# Mutating an antibody Fv against a putative LRR receptor-like kinase

The target is a putative LRR receptor-like serine/threonine-protein kinase from rosids.

Target sequence, possibly a single domain: MREMFLSDTPLTGKIPDFIGNWTKLKRLRIQGNSFEGPIPSTFSQLISMESLRISDLANVSSSLDFIKDMKNLTDLVLRNTLISGSIPSYIEEYRSLETLDLSFNNITGRIPKALFNMNNLTALFLGNNSFYGPLPEEKK

Starting Fv, numbered sequentially along each chain: VH: QVQLQQSGAELVRPGTSVKISCKASGYESEYQKMGWVKQRPGHGLEWIGDIIPLFDLVNYNEKFKGKATLTADTSSSTAYMQLSSLTSEDSAVYFCATRLKRKPYWGQGTTLTVSS VL: DIQMTQSSSSFSVSLGDRTTITCKASEDIGRSVAWFQQKPGNAPRLLISGSSKNMTGVPSRFSGSGSGKDYTLSITSLQTEDVATYYCQQRDKVPKTFGGGTKLEIK

This is the structural model for those sequences.
Amino acid sequence: MREMFLSDTPLTGKIPDFIGNWTKLKRLRIQGNSFEGPIPSTFSQLISMESLRISDLANVSSSLDFIKDMKNLTDLVLRNTLISGSIPSYIEEYRSLETLDLSFNNITGRIPKALFNMNNLTALFLGNNSFYGPLPEEKK
Amino acid sequence: QVQLQQSGAELVRPGTSVKISCKASGYESEYQKMGWVKQRPGHGLEWIGDIIPLFDLVNYNEKFKGKATLTADTSSSTAYMQLSSLTSEDSAVYFCATRLKRKPYWGQGTTLTVSS
Amino acid sequence: DIQMTQSSSSFSVSLGDRTTITCKASEDIGRSVAWFQQKPGNAPRLLISGSSKNMTGVPSRFSGSGSGKDYTLSITSLQTEDVATYYCQQRDKVPKTFGGGTKLEIK
Repeated sequence: MREMFLSDTPLTGKIPDFIGNWTKLKRLRIQGNSFEGPIPSTFSQLISMESLRISDLANVSSSLDFIKDMKNLTDLVLRNTLISGSIPSYIEEYRSLETLDLSFNNITGRIPKALFNMNNLTALFLGNNSFYGPLPEEKK
Repeated sequence: QVQLQQSGAELVRPGTSVKISCKASGYESEYQKMGWVKQRPGHGLEWIGDIIPLFDLVNYNEKFKGKATLTADTSSSTAYMQLSSLTSEDSAVYFCATRLKRKPYWGQGTTLTVSS
Repeated sequence: DIQMTQSSSSFSVSLGDRTTITCKASEDIGRSVAWFQQKPGNAPRLLISGSSKNMTGVPSRFSGSGSGKDYTLSITSLQTEDVATYYCQQRDKVPKTFGGGTKLEIK
């Protein structure tokens, strides 16, 4: 299975851990449901992922640790999913990333300078989080 | 409909500055990267830099640092490129461009002529 | 700076034929290559990004391939509207450099 779209359904409860066993997944969309967090730690096995879109999780927070090996990502959308922690400095290793949307979460820390090195990035959504400090600058 | 409308052609003297505008409409431009490209006859295309307006996240081609300054006004959905200390080598057509997923959009181009 | 070399400045080809345009990077760019089409008096048009991903509305007769330092744009079943100059661009490292362009003409 390379694609799974689970959107606008009455499904509730936790996201099934067994989705992480479908290691050939390139596109996963889980939006407009009534799921709770966390995002399963088994998702770290989805190393072929190119487009990951999860929105509207309740109750239980998640970290970004599960994306560590998803180096083929072109789209990462984790909107309103109770993401906590900080944006990892290794975000620049996602050389193919074009869209990054981490809006409506509990992310903390500074917005990292690593974003300057993401040359394929075309859209960036970081609003409604708990970032602090100045926006990053790269001196001319 | 998505549209990038650039300011009109400029004829200016060496040593002055000019500010070229690129007005975006039909999408949420403050979150989208806007790129700027220079084209001189016989010199092909040169990437100048890009900006994500809401975050003032700017990358420059080192060749254009000190020459070009990229800014944006999110309230008017307008990106700007200021070129300073103009010389005849700055005479070119300048384009702004963006991409929404797999749909590219370009401004119509702004011709700058620097004439003594 | 990464240099992008398009070794041919122009080609003359027949309608309906297949043609390829090549672009060589001075170092490995990880498939971070874009291809542009430009007709006289117009802005460049992005055809392909990420070496092989067609933009919306770009006909399937356009395809891109390559890895490492060597990249190609292929046009099959050449049409009259394909007469243009084609540029490659690397996006791996700043500055995002363009090739010198390849002009495609009809015999």

All structures and binding outcomes here are computational predictions, and none has been measured.

## 1. Heavy-chain Arg99→Pro

As long as heavy-chain Arg99→Pro is included, the binder is predicted to underperform the starting design, our current lead, by a wide margin. Arg99, in CDR-H3, forms a salt bridge with target Glu98, whereas the proline variant cannot be placed reliably on the target. Proline removes the positive charge and restricts the backbone, and either effect could explain the loss. Arg99 stays.

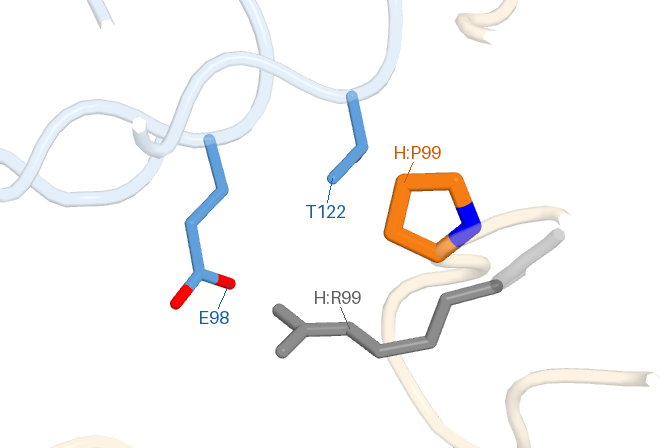
Heavy-chain Arg99→Pro, laid onto the earlier design's pose, with the old side chain gray, the new one orange and target Glu98 and Thr122 blue. Here and below, any dashes link polar atoms that lie close in one sampled model; the discussion ignores those that don't recur across predictions.

## 2. Heavy-chain Leu54→Phe

If heavy-chain Leu54→Phe is applied, predicted binding stays about flat. Leu54, in CDR-H2, only grazes target Leu135, and phenylalanine finds no consistent partner. A larger hydrophobic group probably adds little when it has nothing to rest against. The current lead keeps Leu54.

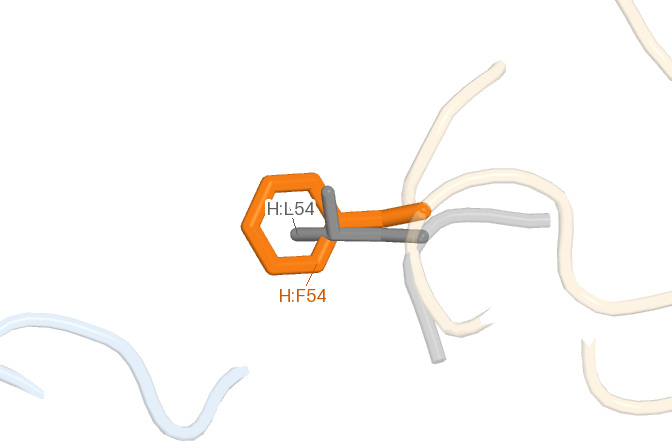
Heavy-chain Leu54→Phe, with no target residue near enough to be drawn.

## 3. Heavy-chain Phe55→Ile

The variant with heavy-chain Phe55→Ile is predicted to bind far more weakly than the current lead. Phe55, also in CDR-H2, lies against target Leu124 and Leu126, and with isoleucine no dependable binding arrangement emerges. Both side chains are hydrophobic, but the shorter, branched isoleucine may be unable to cover these leucines as a flat ring does. The mutation is dropped.

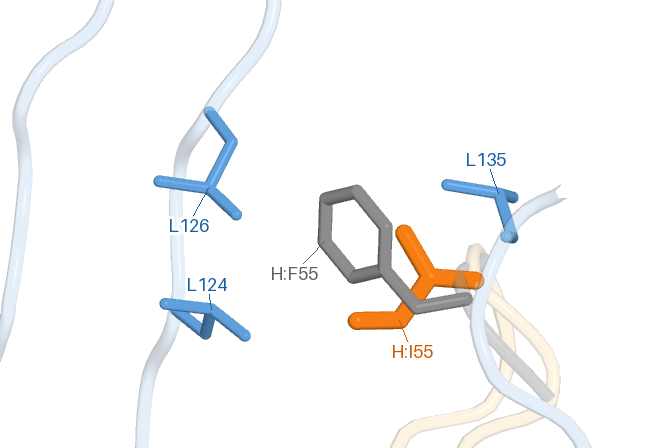
Heavy-chain Phe55→Ile beside target Leu124, Leu126 and Leu135.

## 4. Heavy-chain Tyr31→Ala and light-chain Arg91→Val

With heavy-chain Tyr31→Ala and light-chain Arg91→Val included, the binder is expected to fall far behind the current lead. Tyr31, in CDR-H1, makes a backbone-to-backbone hydrogen bond with target Leu124 and rests against Phe125, both in a strand. Arg91, in CDR-L3, merely brushes target Asn119 and Asn120.

The modelled complex is too uncertain to show new contacts. Alanine would offer Phe125 little surface, but this variant alone cannot divide the loss between its two mutations. Neither is kept.

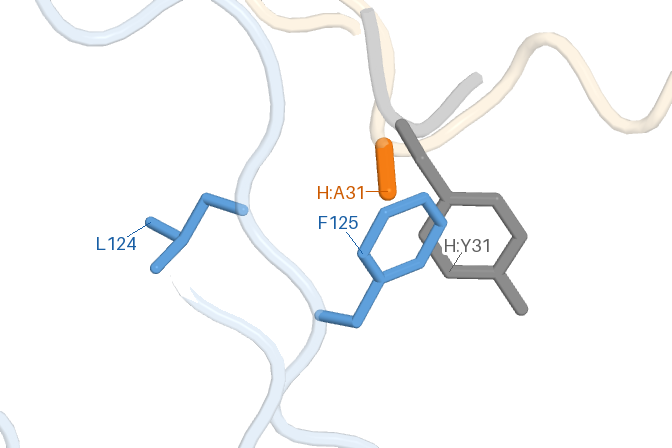
Heavy-chain Tyr31→Ala beside target Leu124 and Phe125.

## 5. Heavy-chain Asn59→Leu

If heavy-chain Asn59→Leu is applied, predicted binding drops sharply. Asn59, in CDR-H2, hydrogen-bonds to the backbone of target Phe116, and the leucine variant has no well-defined position on the target. Leucine is similar in size but cannot hydrogen-bond through its side chain, so it may leave a polar backbone group without a partner. Asn59 stays.

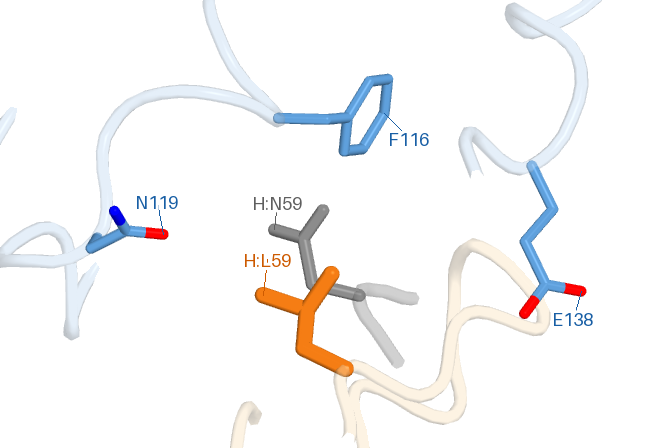
Heavy-chain Asn59→Leu beside target Phe116, Asn119 and Glu138.

## 6. Light-chain Arg91→Val

Tested alone, light-chain Arg91→Val gives a binder predicted to bind more weakly than the current lead, and it is not kept. Arginine's faint contacts with target Asn119 and Asn120 do not readily explain why the valine variant's placement becomes unreliable. The loss is smaller than in variant 4, which suggests that heavy-chain Tyr31→Ala did additional harm there.

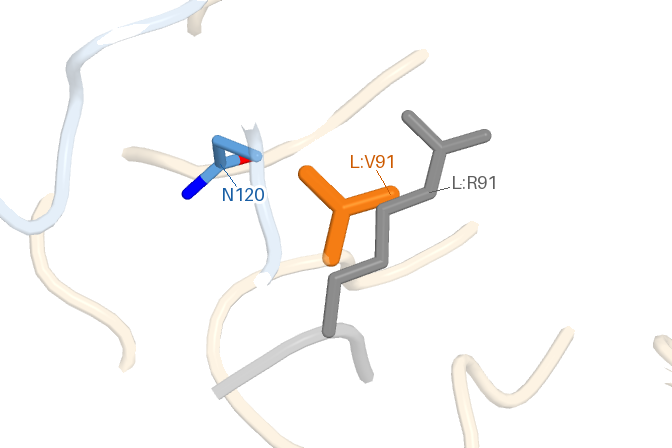
Light-chain Arg91→Val beside target Asn120.

## 7. Heavy-chain Tyr31→Leu

As long as heavy-chain Tyr31→Leu is included, the binder is predicted to trail the current lead badly. Tyrosine's contacts with target Leu124 and Phe125 give way to an uncertain complex. Leucine could in principle keep the backbone hydrogen bond and offer Phe125 a nonpolar surface, so hydrophobicity alone seems insufficient here. The current lead is unchanged.

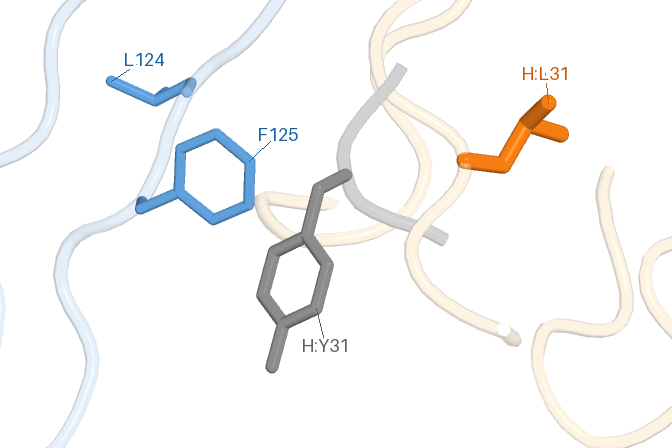
Heavy-chain Tyr31→Leu, laid onto the earlier design's pose, beside target Leu124 and Phe125.

## 8. Heavy-chain Phe55→Leu

If heavy-chain Phe55→Leu is applied, predicted binding falls steeply. The ring's packing against target Leu124 and Leu126 is again replaced by a complex that cannot be modelled with confidence. Leucine and isoleucine branch differently yet fare alike, which points to the missing aromatic ring as the likely cause. The mutation is discarded.

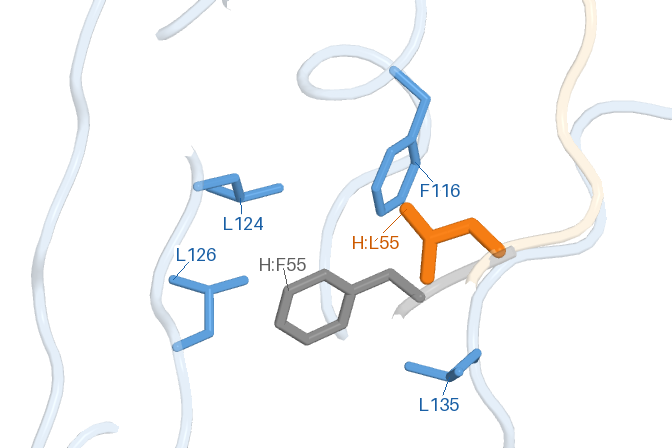
Heavy-chain Phe55→Leu beside target Phe116, Leu124, Leu126 and Leu135.

## 9. Heavy-chain Val58→Ile

The variant with heavy-chain Val58→Ile is predicted to bind more strongly than the current lead. Val58, in CDR-H2, has only a glancing contact with target Phe116, whereas isoleucine rests against target Glu138. Its extra carbon plausibly reaches the nonpolar stem of that glutamate while preserving valine's branching near the backbone. This variant becomes the current lead.

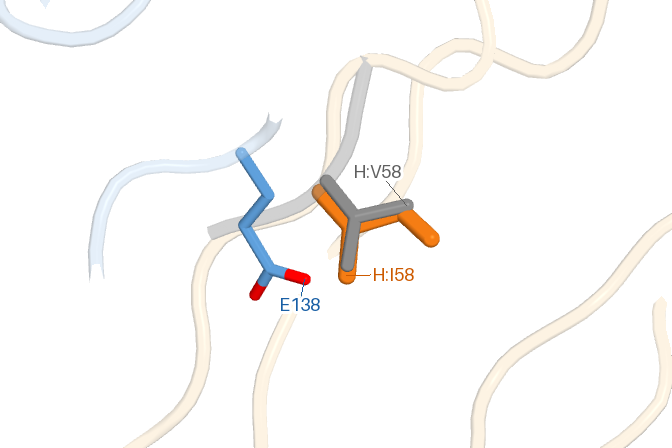
Heavy-chain Val58→Ile beside target Glu138.

## 10. Light-chain Arg91→Asn

With light-chain Arg91→Asn included, the binder is expected to underperform the current lead. Asparagine, like arginine, only skims target Asn119 and Asn120. Elsewhere, light-chain Lys53 gains a salt bridge with target Glu98, but heavy-chain Lys33 loses its packing against target Leu121, and heavy-chain Phe55 loses its packing against target Ile111. These distant changes suggest a small shift of the whole Fv that costs more than the salt bridge returns. Arg91 stays.

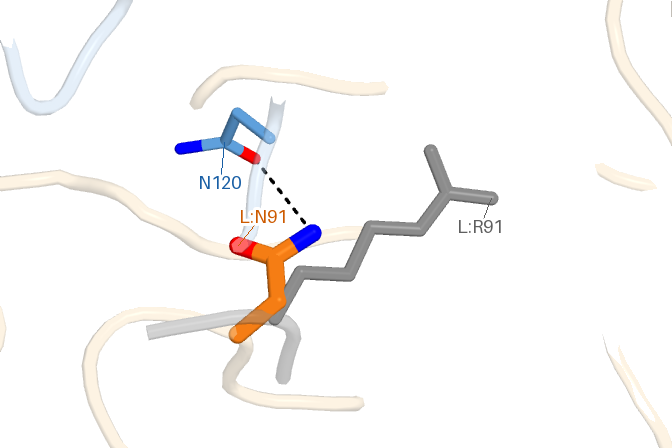
Light-chain Arg91→Asn beside target Asn120.

## 11. Heavy-chain Phe55→Tyr and light-chain Arg91→Leu

If heavy-chain Phe55→Tyr and light-chain Arg91→Leu are applied together, predicted binding goes up. Tyr55 preserves the ring's packing against target Ile111, Leu124 and Leu126 and adds hydrogen bonds to the backbone of both leucines. Leu91 remains as marginal to target Asn119 and Asn120 as arginine was.

Tyrosine suits a site where hydrophobic side chains lie next to available backbone groups, because it carries both a ring and a hydroxyl. That is a plausible explanation, but neither mutation is tested alone, so the gain belongs to the pair. Both enter the current lead.

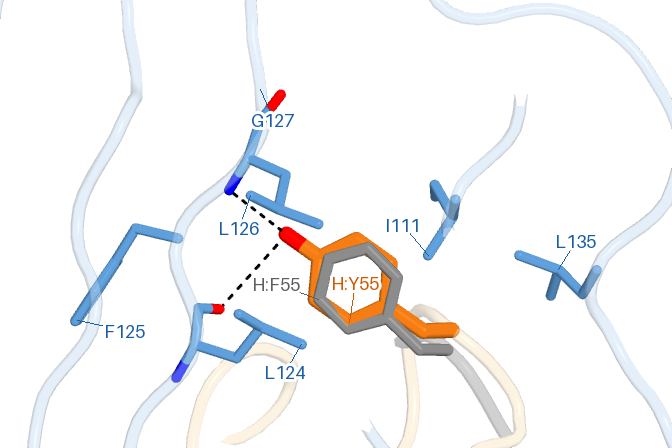
Heavy-chain Phe55→Tyr beside target Ile111, Leu124, Phe125, Leu126, Gly127 and Leu135.

## 12. Heavy-chain Leu57→Ile

The variant with heavy-chain Leu57→Ile is predicted to bind more strongly than the current lead. At this CDR-H2 position, both side chains lie against Leu115 and Phe116 in a target helix. Heavy-chain Tyr55 even loses its hydrogen bond to the backbone of target Leu124, so the contacts do not account for the gain. Isoleucine may simply fit the helix surface better. Ile57 is carried forward.

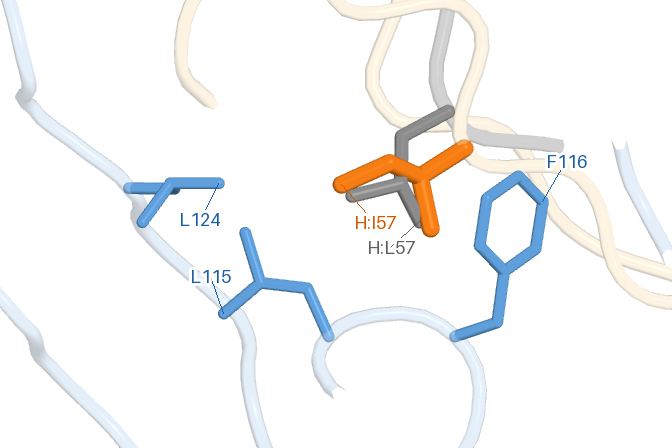
Heavy-chain Leu57→Ile beside target Leu115, Phe116 and Leu124.

## 13. Heavy-chain Tyr31→Asn

As long as heavy-chain Tyr31→Asn is included, the binder is predicted to outbind the current lead. Asn31 keeps the backbone-to-backbone hydrogen bond with target Leu124 and the contact with Phe125, and its side chain adds another hydrogen bond to the Leu124 backbone.

A short amide is well suited to pairing with an exposed strand edge. Tyrosine and asparagine both offer a flat, polar group that alanine and leucine lack, which may explain their different fortunes, although the earlier variants were built on a different lead. Asn31 joins the current lead.

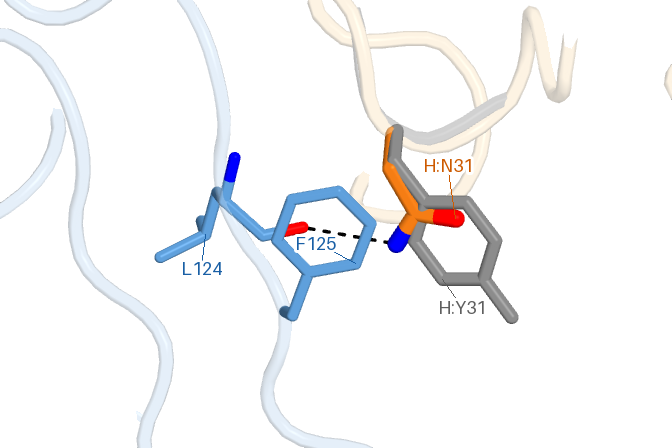
Heavy-chain Tyr31→Asn beside target Leu124 and Phe125.

## 14. Heavy-chain Ile57→Val

If heavy-chain Ile57→Val is applied, predicted binding goes down. Isoleucine touches both target Leu115 and Phe116, while valine, one carbon smaller, reaches only Phe116. Taken with variant 12, this suggests that the position needs enough length to span both residues, with shape deciding between leucine and isoleucine. Ile57 stays.

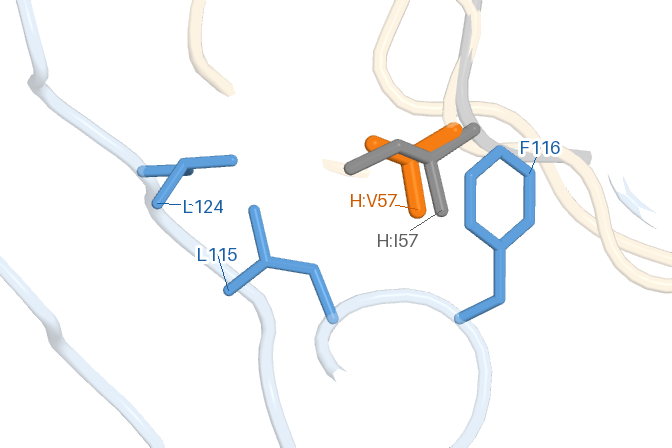
Heavy-chain Ile57→Val beside target Leu115, Phe116 and Leu124.

## 15. Heavy-chain Ile57→Val and Lys101→Tyr

The variant with heavy-chain Ile57→Val and Lys101→Tyr is predicted to bind far more weakly than the current lead. Val57 again misses target Leu115. Lys101, in CDR-H3, sits near the like-charged target Arg53, and tyrosine removes that pairing but makes only faint contact with target Arg53 and Asp75. Heavy-chain Lys33 gains a hydrogen bond to the backbone of target Asn119.

The loss exceeds that from Val57 alone, so Tyr101 probably adds to it, for reasons the contacts leave unclear. Removing an apparent repulsion does not guarantee a gain. Neither mutation is kept.

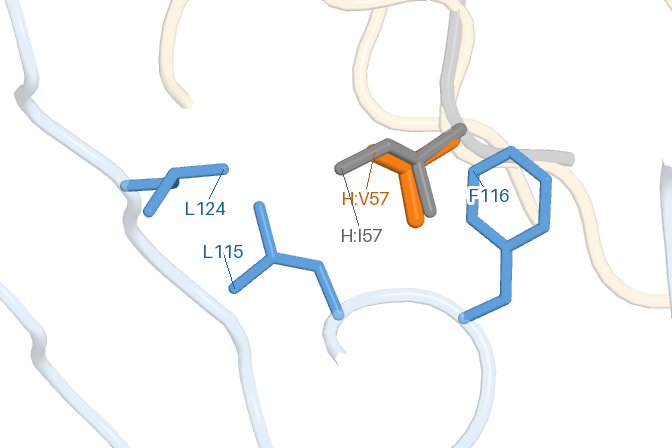
Heavy-chain Ile57→Val, one of this variant's two mutations, beside target Leu115, Phe116 and Leu124.

## 16. Light-chain Leu91→Asp

With light-chain Leu91→Asp included, the binder is expected to fall well short of the current lead. Leucine brushes target Asn119 and Asn120, and aspartate only Asn120. The larger changes lie elsewhere: heavy-chain Arg99 loses its salt bridge with target Glu98, light-chain Ser32 its hydrogen bond to target Asn120, and light-chain Lys96 its hydrogen bond to the target Asn119 backbone. Heavy-chain Lys33 gains a bond to that backbone, apparently too little to compensate.

A negative charge here may disturb the surrounding polar network. Since valine and asparagine also lowered predicted binding, this position probably influences how its neighbors meet the target. Leu91 stays.

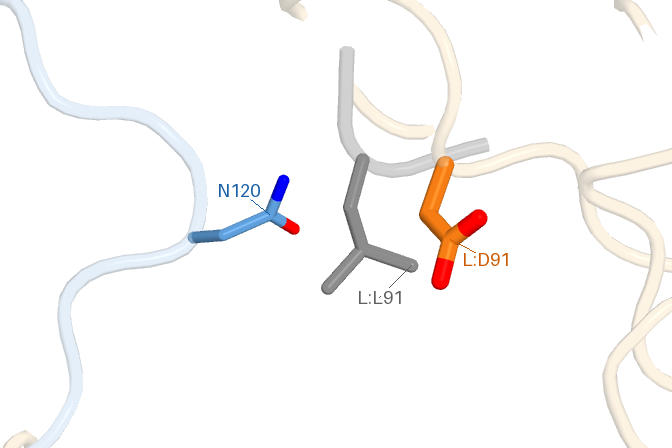
Light-chain Leu91→Asp beside target Asn120.

## What the predictions favor

The best design overall is variant 13, which carries heavy-chain Tyr31→Asn, Phe55→Tyr, Leu57→Ile and Val58→Ile, plus light-chain Arg91→Leu. Its interface is modelled with confidence, and it is predicted to bind far better than the starting Fv.

Final sequence: VH: QVQLQQSGAELVRPGTSVKISCKASGYESENQKMGWVKQRPGHGLEWIGDIIPLYDIINYNEKFKGKATLTADTSSSTAYMQLSSLTSEDSAVYFCATRLKRKPYWGQGTTLTVSS VL: DIQMTQSSSSFSVSLGDRTTITCKASEDIGRSVAWFQQKPGNAPRLLISGSSKNMTGVPSRFSGSGSGKDYTLSITSLQTEDVATYYCQQLDKVPKTFGGGTKLEIK

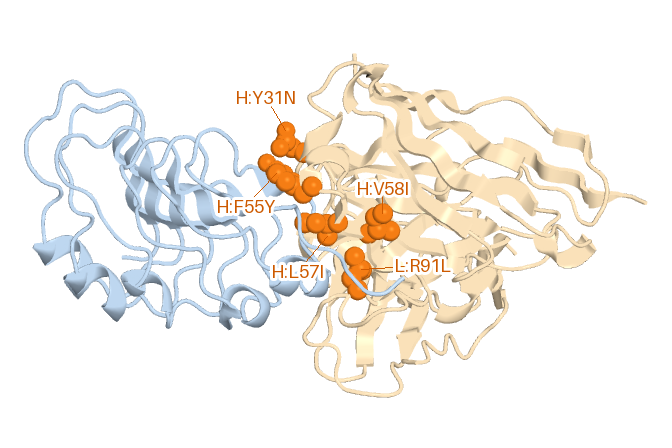
The final complex, with the target pale blue, the binder pale orange and the side chains that differ from the start as orange spheres.

The predictions favor a binder that pairs with the target's backbone from Leu121 to Leu126 while covering the hydrophobic side chains nearby. Heavy-chain Asn31 and Lys33 supply hydrogen bonds along this stretch, and heavy-chain Gln32 and Ile52 rest against target Ala123 and Leu124, respectively. Heavy-chain position 55 favors an aromatic ring over target Ile111, Leu124 and Leu126, with tyrosine also bonding to the Leu126 backbone.

At the target helix, the preferred heavy-chain residues are Ile57, which spans Leu115 and Phe116, and Asn59, which bonds to the Phe116 backbone. Isoleucine is also favored at heavy-chain position 58, although its contact with target Glu138 is not evident in the final model.

Around this core, target Glu98 pairs with the positive charges of heavy-chain Arg99 and light-chain Lys53. Target Asn119 and Asn120 take hydrogen bonds from light-chain Ser32, Asp92 and Lys96. Light-chain position 91 accommodates leucine or arginine.

In the heavy chain, the predictions argue against leucine and probably alanine at 31, aliphatic residues at 55, valine at 57, leucine at 59, proline at 99 and probably tyrosine at 101. In the light chain, they disfavor valine, asparagine and especially aspartate at 91, even though that position hardly contacts the target.